The starting design is a nanobody that rests all three of its CDR loops against a regulator of ribonuclease activity B domain-containing protein from Burkholderiales.

Target sequence: MRKIIVAMAVLFLSTAYADRDALVIQALIANGSDTSKVHEIDFFLDFENLTQANVVAESMESQGFSVKVFENEDQTATIEAKKSLIPTLDNIHRISSYLDKLTTKHGGSYDGWGTEIVE

Starting nanobody: EVQLVESGGGLVEAGGSLRLSCVASGLFSLANAMAWFRQVPGQEREFVSHIRRSRGRTYYADSVKGRFTISRDNAKNAMYLQMNELKPDDTAVYYCAAVYAAVSDRSSPSAYDFWGQGTQVTVSS

Computed backbone of the complex, before any changes:
């Protein structure tokens, strides 16, 4: 008689489907990051023009982000911003909500976030 | 879990065209970016092209700019690479890649979390 031992790490996809931030956190953990530690997190925003980007950049700087603004060849603009924090789902959701509201108010869109692995 | 399957590779004469497809299962529409890389045996993977989810912004390696066009079709959960004016130097295994995170280092293979198994493109003189 064979004992069938199934050791499966089953990830629940239902939360991952509805939540892009959760997917990024799951990918960090899968790649060896210790998400209980502080990460320097990059945030990316897109804008129709440089004027929109500069208004949003000033607001983000006042909130403790380190901000770089780039103008693209097609006259659109991008913000690459940094902030150090522990990437819990709650912390990331709070920033995602802030960035979504800020871009809705001033134009543009929040593209997402990423970070290097912290072991 | 995202699974990526490439197709459309084959043998073509120099100057010809091929269209590669990458069909994703699962959460393809949630990937922040998708890309094509290529690899010749004994060499590191080489960046070919990248497409962002936001606004569909595209990027190309200099060696393919003007000849290759990346696109995506969200209704079919697919990404494509139209390759025109093919050269023998384009011979490689082509890989589809994806990542949920936003990345600034789009040309680095380490920026991508999910990879297909590849499709061979061979361009004869």
């Amino acid at each position: 008689m064979r004992k069938i031992i199934v050791a499966m790490a089953v990830l629940f996809l239902s939360t991952a489907y509805a939540d892009r931030d959760a997917l990024v956190i799951q990918a960090l953990i899968a790649n060896g990051s210790d998400t209980s530690k502080v990460h320097e997190i990059d945030f990316f925003l897109d804008f129709e023009n440089l004027t929109q980007a500069n208004v949003v950049a000033e607001s983000m700087e006042s909130q403790g982000f380190s901000v770089k603004v780039f103008e693209n060849e097609d006259q659109t603009a991008t913000i690459e911003a940094k902030k150090s924090l522990i990437p819990t789902l709650d912390n990331i959701h709070r920033i995602s909500s802030y960035l979504d509201k800020l871009t809705t108010k001033h134009g543009g869109s929040y593209d997402g976030w990423g970070t290097e692995i912290v072991e | 879990e995202v699974q990526l399957v490439e197709s459309g590779g084959g043998l073509v004469e120099a100057g010809g065209s091929l269209r590669l497809s990458c069909v994703a299962s699962g959460l393809f529409s949630l990937a922040n970016a998708m890309a094509w890389f290529r690899q010749v045996p004994g060499q590191e993977r080489e960046f070919v092209s990248h497409i962002r989810r936001s606004r569909g912004r595209t990027y190309y390696a200099d060696s393919v700019k003007g000849r290759f066009t990346i696109s995506r079709d969200n209704a079919k959960n697919a990404m494509y690479l139209q390759m025109n004016e093919l050269k023998p130097d384009d011979t490689a295994v082509y890989y589809c890649a994806a990542v949920y995170a936003a990345v600034s280092d789009r040309s680095s293979p380490s920026a991508y979390d999910f990879w297909g198994q590849g499709t061979q493109v061979t361009v004869s003189s």

Numbering is sequential along each chain, not by an antibody scheme. CDR1 reaches a target helix around Y17 to L23 and a strand at D111. CDR2 faces the target's acidic D46, D74 and D111, while CDR3 lies between the helix and the strand residues F44, G112 and W113. All structures and outcomes here are computed, with effects inferred by comparing predicted complexes rather than measured. Each variant mutates the nanobody and is judged against the baseline, the best design so far.

## Position 100

Y100 in CDR3 leans on the target's L23. What does Y100K do?

Predicted binding is about the same, so the baseline stays. The nanobody adopts a different pose, with K100 forming a salt bridge to target E80 but also nearing the positive K82. Because the pose changes, this says little about how lysine suits the original site.

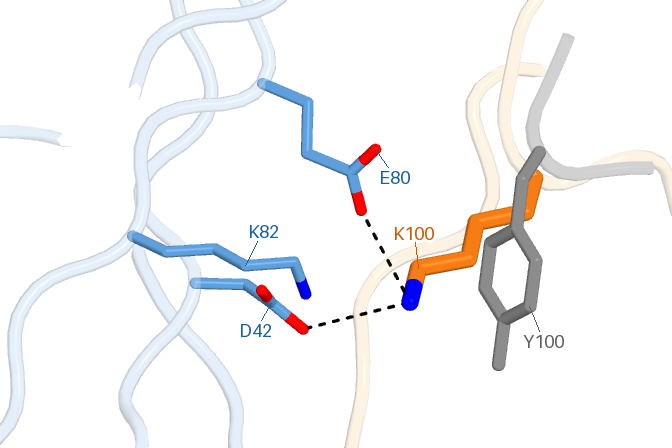
Y100K by target D42, E80 and K82, with the old binder laid onto the new pose; the old side chain is gray, the new one orange and the target blue. Dashes in these pictures mark polar contacts in a single prediction; the text follows the consensus of the predictions, so the two can differ.

## Positions 27 and 55

L27 in CDR1 touches target Y17 and L23, and R55 in CDR2 lies against target D46 and F47. How does L27A+R55I fare?

It is predicted to bind far more weakly, and no reliable pose emerges. Alanine offers less hydrophobic surface, and isoleucine puts an uncharged branch beside an acid; either could be responsible.

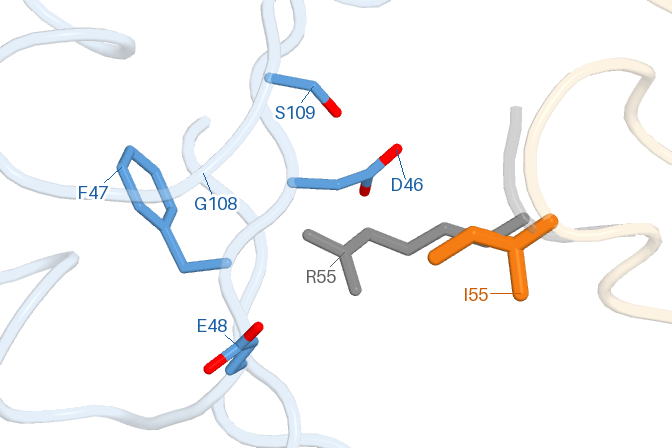
R55I near target D46, F47 and E48, with the variant laid onto the earlier pose.

## Position 32

N32 in CDR1 hydrogen-bonds to both the side chain and backbone of target D111. What follows from N32G?

The predicted effect is strongly negative, leaving the placement uncertain. Glycine has no amide side chain to make these bonds, which probably help fix CDR1 against the strand.

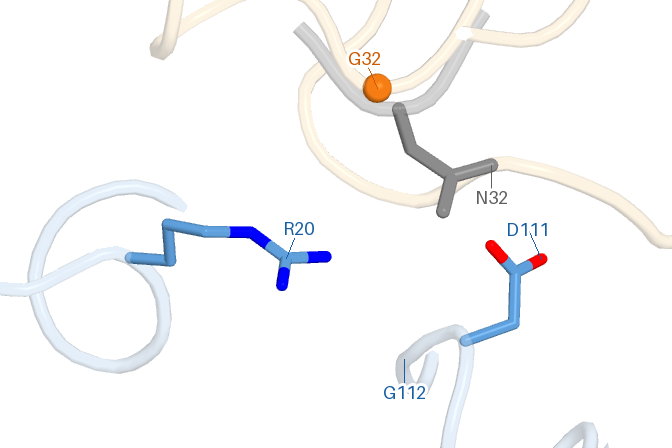
N32G near target R20, D111 and G112, with the variant laid onto the earlier pose.

## Position 52

R52 in CDR2 forms salt bridges with target D46 and D111. How does R52N compare?

This mutation is predicted to impair binding severely, and the complex has no dependable arrangement. Asparagine's shorter reach and lack of charge may contribute, though one substitution cannot show that a charge is required.

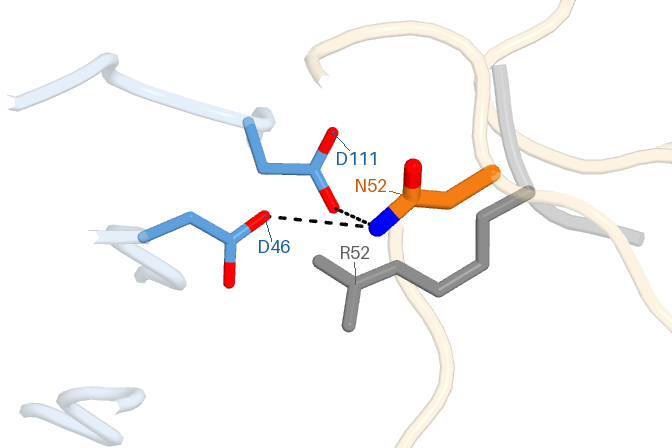
R52N beside target D46 and D111.

## Position 57

R57, also in CDR2, pairs with target D74 and hydrogen-bonds to target T76. What happens with R57T?

The variant is predicted to bind more weakly. T57 makes no lasting contact, and the nanobody's L27 loses target Y17. Threonine is probably too short, as well as uncharged, to engage this acidic edge.

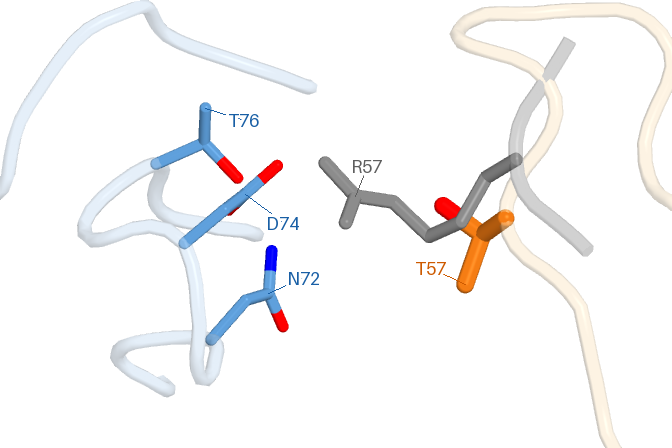
R57T near target N72, D74 and T76.

## Position 102

A102 in CDR3 nestles against target F44, G112 and W113, its backbone hydrogen-bonded to that of W113. What does A102S bring?

Predicted binding falls sharply, with no trustworthy pose. Serine adds only a hydroxyl, but burying a polar group among aromatic rings may be costly without a bonding partner.

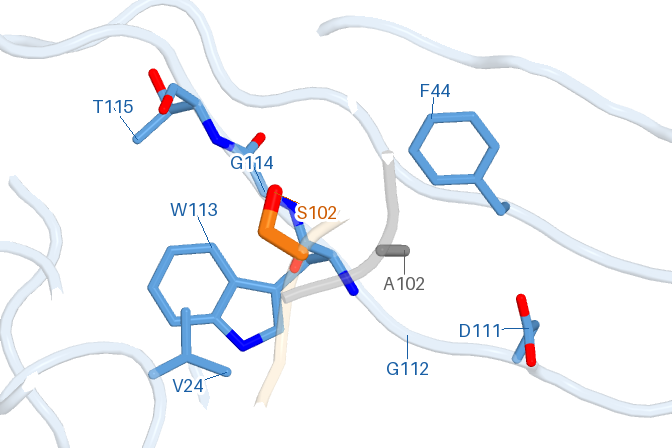
A102S near target F44, G112 and W113, with the variant laid onto the earlier pose.

## Position 55

R55 rests against target D46 and F47. What is the effect of R55Y alone?

The predicted effect is large and negative, and the nanobody finds no convincing placement. Like isoleucine earlier, tyrosine lacks arginine's charge and flexibility, either of which may matter beside the acidic D46.

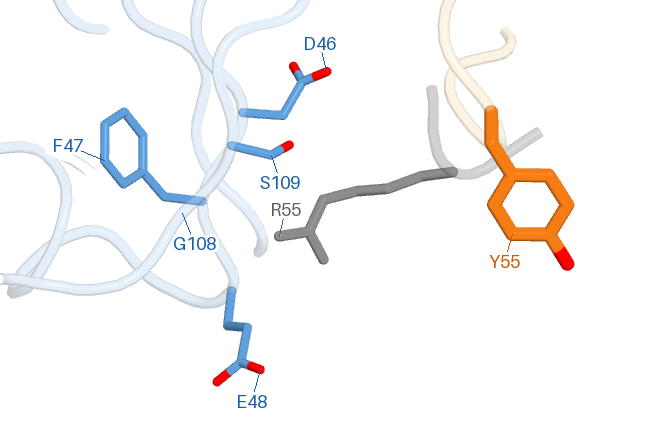
R55Y beside target D46, F47 and E48.

## Position 30

L30 in CDR1 contacts target Y17, R20 and L23. How does L30E change things?

It is predicted to bind more tightly and becomes the baseline. E30 lies against target A18, R20 and L23, while the nanobody's R52 loses its bridge to D46. Glutamate plausibly complements the positive R20 while its methylene groups still cover L23, although no salt bridge to R20 appears in this structure.

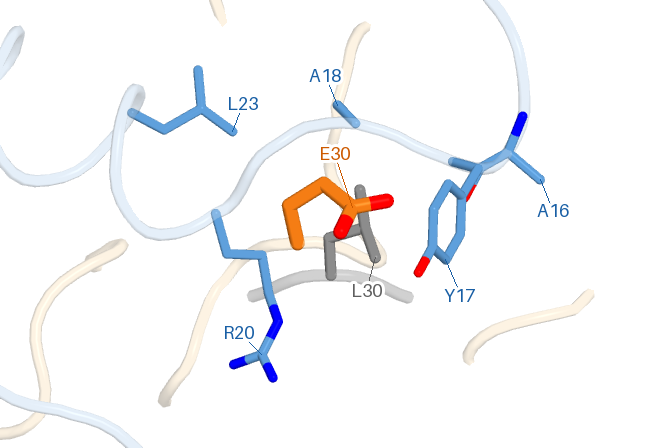
L30E among target Y17, A18, R20 and L23.

## Position 54

S54 in CDR2 sits against target D111 in the starting design. Where does S54P lead?

It is predicted to weaken binding greatly, and the pose is unresolved. Proline removes a hydroxyl and a backbone NH and restricts the backbone, so it may distort a loop lying close to the target.

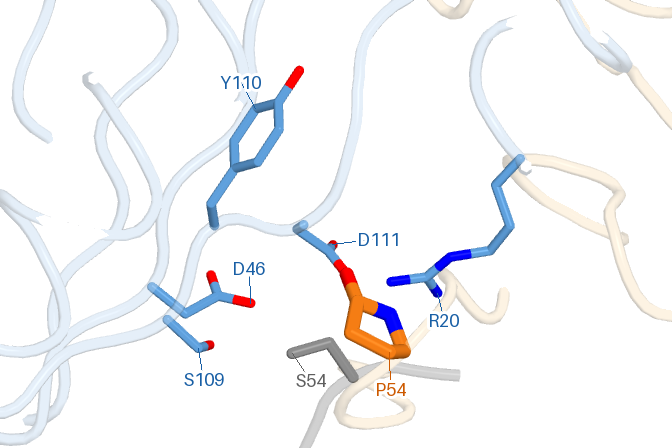
S54P near target D46, S109 and D111.

## Positions 32 and 57

N32 still bonds to target D111, and in this baseline R57 bridges to target D46. What about N32E+R57E?

The pair is predicted to bind much more weakly, with no credible pose. Both mutations put negative charge near target acids, so repulsion is likely, but their shares cannot be separated.

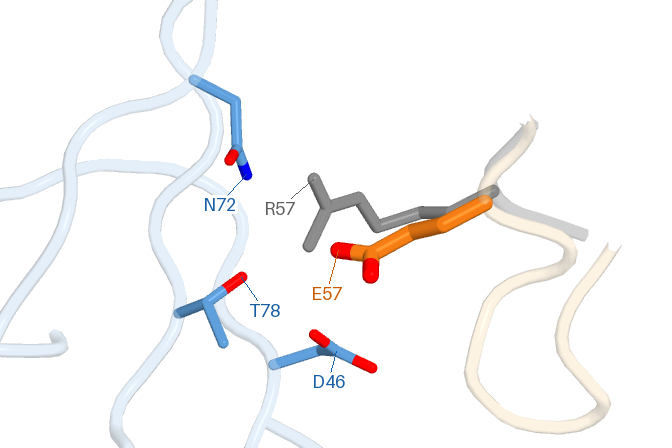
R57E near target D46, N72 and T78, with the variant laid onto the earlier pose.

## Positions 32 and 103

N32 holds target D111, while V103 in CDR3 only grazes target F44. How does N32T+V103I perform?

The predicted effect is strongly negative. The pose shifts: T32 merely brushes target R20 and D111, and I103 has no consistent partner. The nanobody's S54 and R55 gain contacts at target D46 and E48, but E30 and R53 lose theirs at L23 and R20. Losing the asparagine's hydrogen bonds would fit the N32G result, though I103 may contribute.

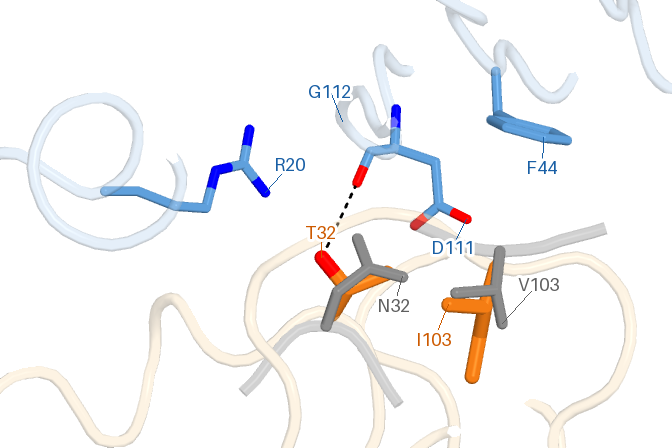
N32T+V103I near target R20, F44, D111 and G112.

## Position 110

The nanobody's S110, in CDR3, has no regular contact with the target. Does S110E matter?

Predicted binding is essentially unchanged, and the mutation is not kept. E110 only skims target R2, so it probably lies too far out to contribute.

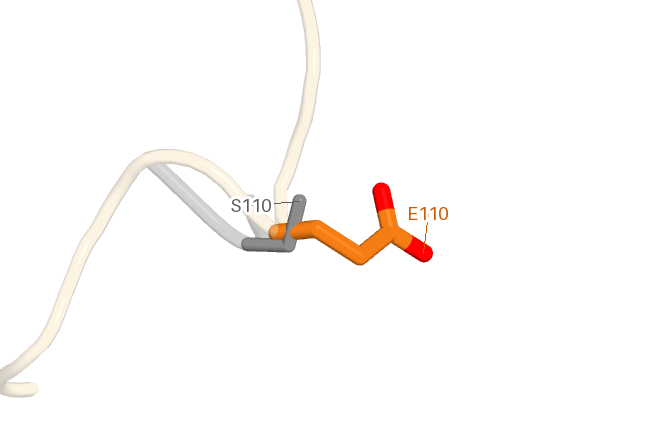
S110E, with no target residue close enough to be drawn.

## Position 104

S104 in CDR3 touches target F44. What does the larger ring of S104Y do?

It is predicted to impair binding heavily, and no clear pose is found. Aromatic rings can stack, but there may be no room for tyrosine where serine already meets F44.

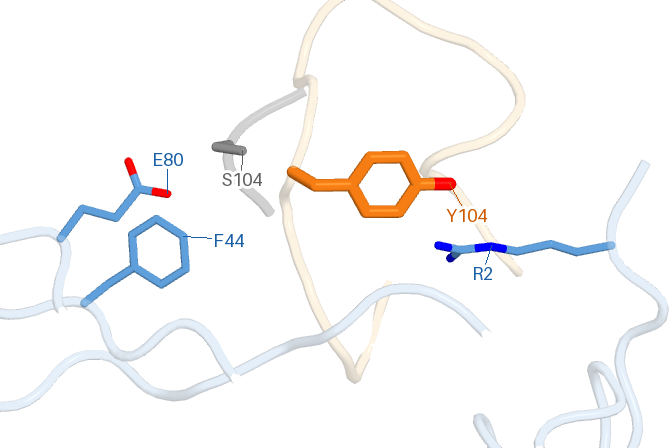
S104Y near target R2, F44 and E80, with the variant laid onto the earlier pose.

## Position 102 again

A102 still sits against target F44, G112 and W113. How does the nonpolar A102V compare?

This variant is predicted to bind more weakly. V102 keeps alanine's contacts, including the backbone hydrogen bond, and also reaches target D111, but the nanobody's S104 loses F44. Valine's branch may crowd the loop; together with serine, it suggests a site for something both small and nonpolar.

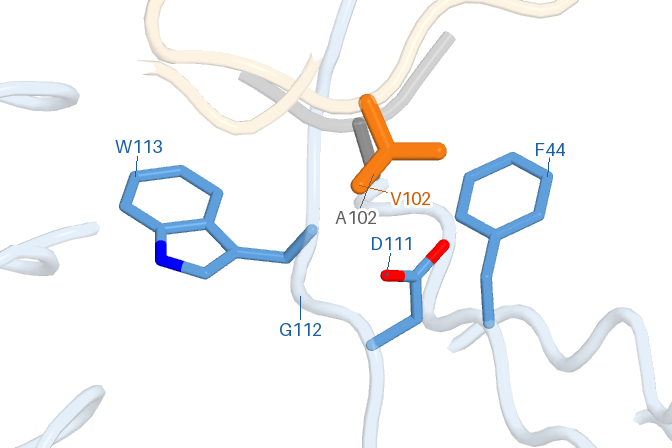
A102V against target F44, D111, G112 and W113.

## Positions 52 and 108

R52 now bridges only to target D111, and S108 in CDR3 has no stable target contact. What comes of R52L+S108R?

The pair is predicted to improve binding, and both mutations enter the baseline. Neither new side chain holds a steady contact. The pose shifts so that the nanobody's S54 hydrogen-bonds to target D46, and R55 to the backbone of F47 while touching T76. R55 gives up its bond to target S109, E30 loses L23 and R53 loses R20. These contacts do not clearly explain the gain, and neither mutation can be credited alone. Evidently R52 is dispensable in some settings.

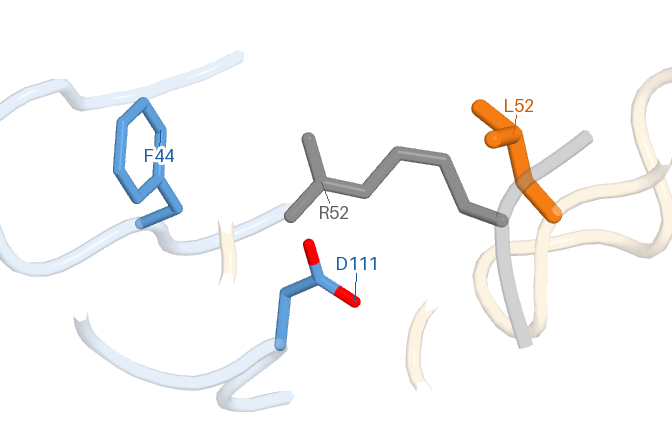
R52L near target F44 and D111.

## Position 27

L27 now touches target Y17, A18 and L23. What does L27F do here?

The predicted effect is positive, and F27 is carried forward. It rests on target A18 and L23. The nanobody's E30 regains L23, and R53 returns to R20 and hydrogen-bonds to the backbone of D111, while R55 and A101 lose target T76 and V24. The larger hydrophobic side chain may seat CDR1 better against the helix.

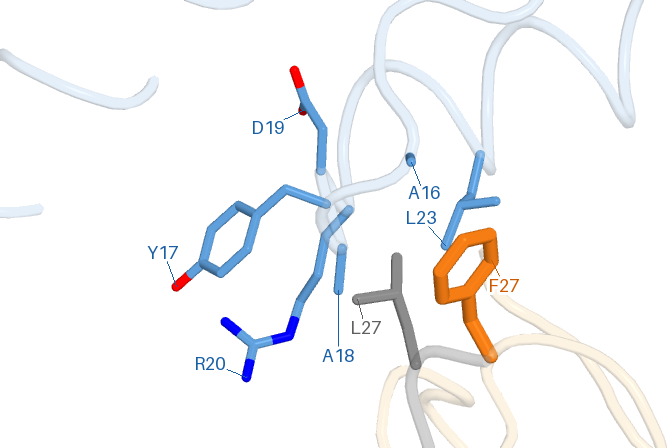
L27F near target Y17, A18 and L23.

## Position 52 again

L52 makes no persistent contact with the target. What happens when L52R restores the original residue?

The variant is predicted to bind more tightly and becomes the baseline. R52 again forms salt bridges with target D46 and D111, while F27 loses target A18. With everything else held constant, arginine outdoes leucine, probably through this charge pairing. The earlier paired gain is therefore no evidence that leucine itself suits the site.

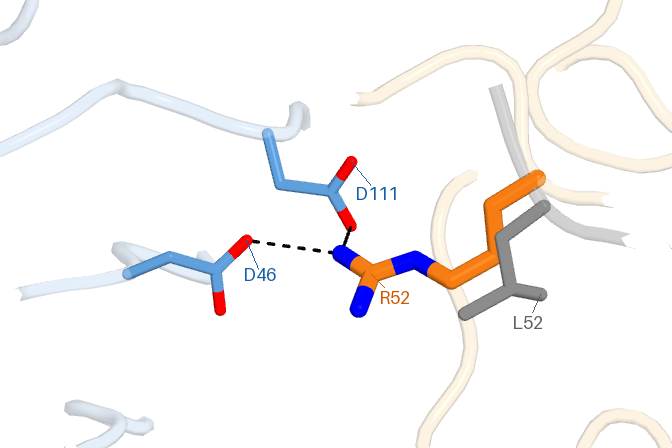
L52R beside target D46 and D111.

## What the target favors

The best design is this last variant, L27F+L30E+S108R relative to the start. It is predicted to bind far more tightly than the starting nanobody, with a confidently modelled interface.

Final sequence: EVQLVESGGGLVEAGGSLRLSCVASGFFSEANAMAWFRQVPGQEREFVSHIRRSRGRTYYADSVKGRFTISRDNAKNAMYLQMNELKPDDTAVYYCAAVYAAVSDRSRPSAYDFWGQGTQVTVSS

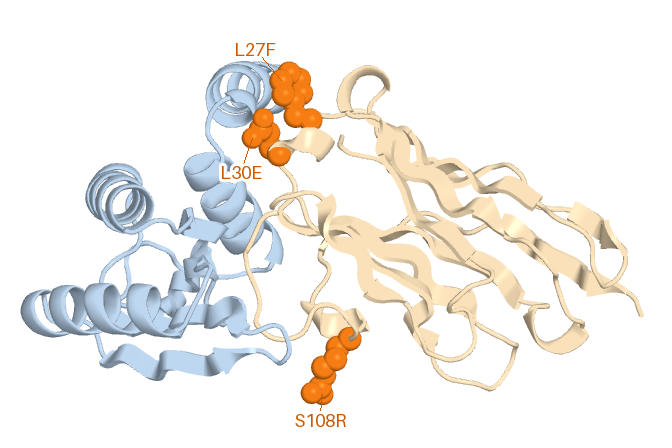
The whole final complex, with the target pale blue, the binder pale orange and side chains that differ from the start as orange spheres.

At the target's helix, the predictions favor a large hydrophobic residue at nanobody position 27 and an acid at 30. In the final model, F27 lies against target Y17, and E30 touches L23 and forms a salt bridge with R20. The nanobody's Y100 covers target L23 and V24, and its D113 hydrogen-bonds to N31.

At the acidic patch, they favor hydrogen-bond donors and long positive side chains. Target D111 is a hub, engaged by the nanobody's N32, R52, R53 and R106; R52 also reaches target D46, and R57 pairs with D74. R55 is worth retaining because both variants replacing it fare badly, although it is not among the final contacts. R108 is carried along without its own contribution being established.

Against target F44, G112 and W113, the predictions favor a close fit, with alanine at nanobody position 102, its backbone bonded to W113, and a small serine at 104. They argue against bulk at either position, a hydroxyl at 102, proline at 54, giving up the asparagine at 32, and adding negative charge opposite the target's acids.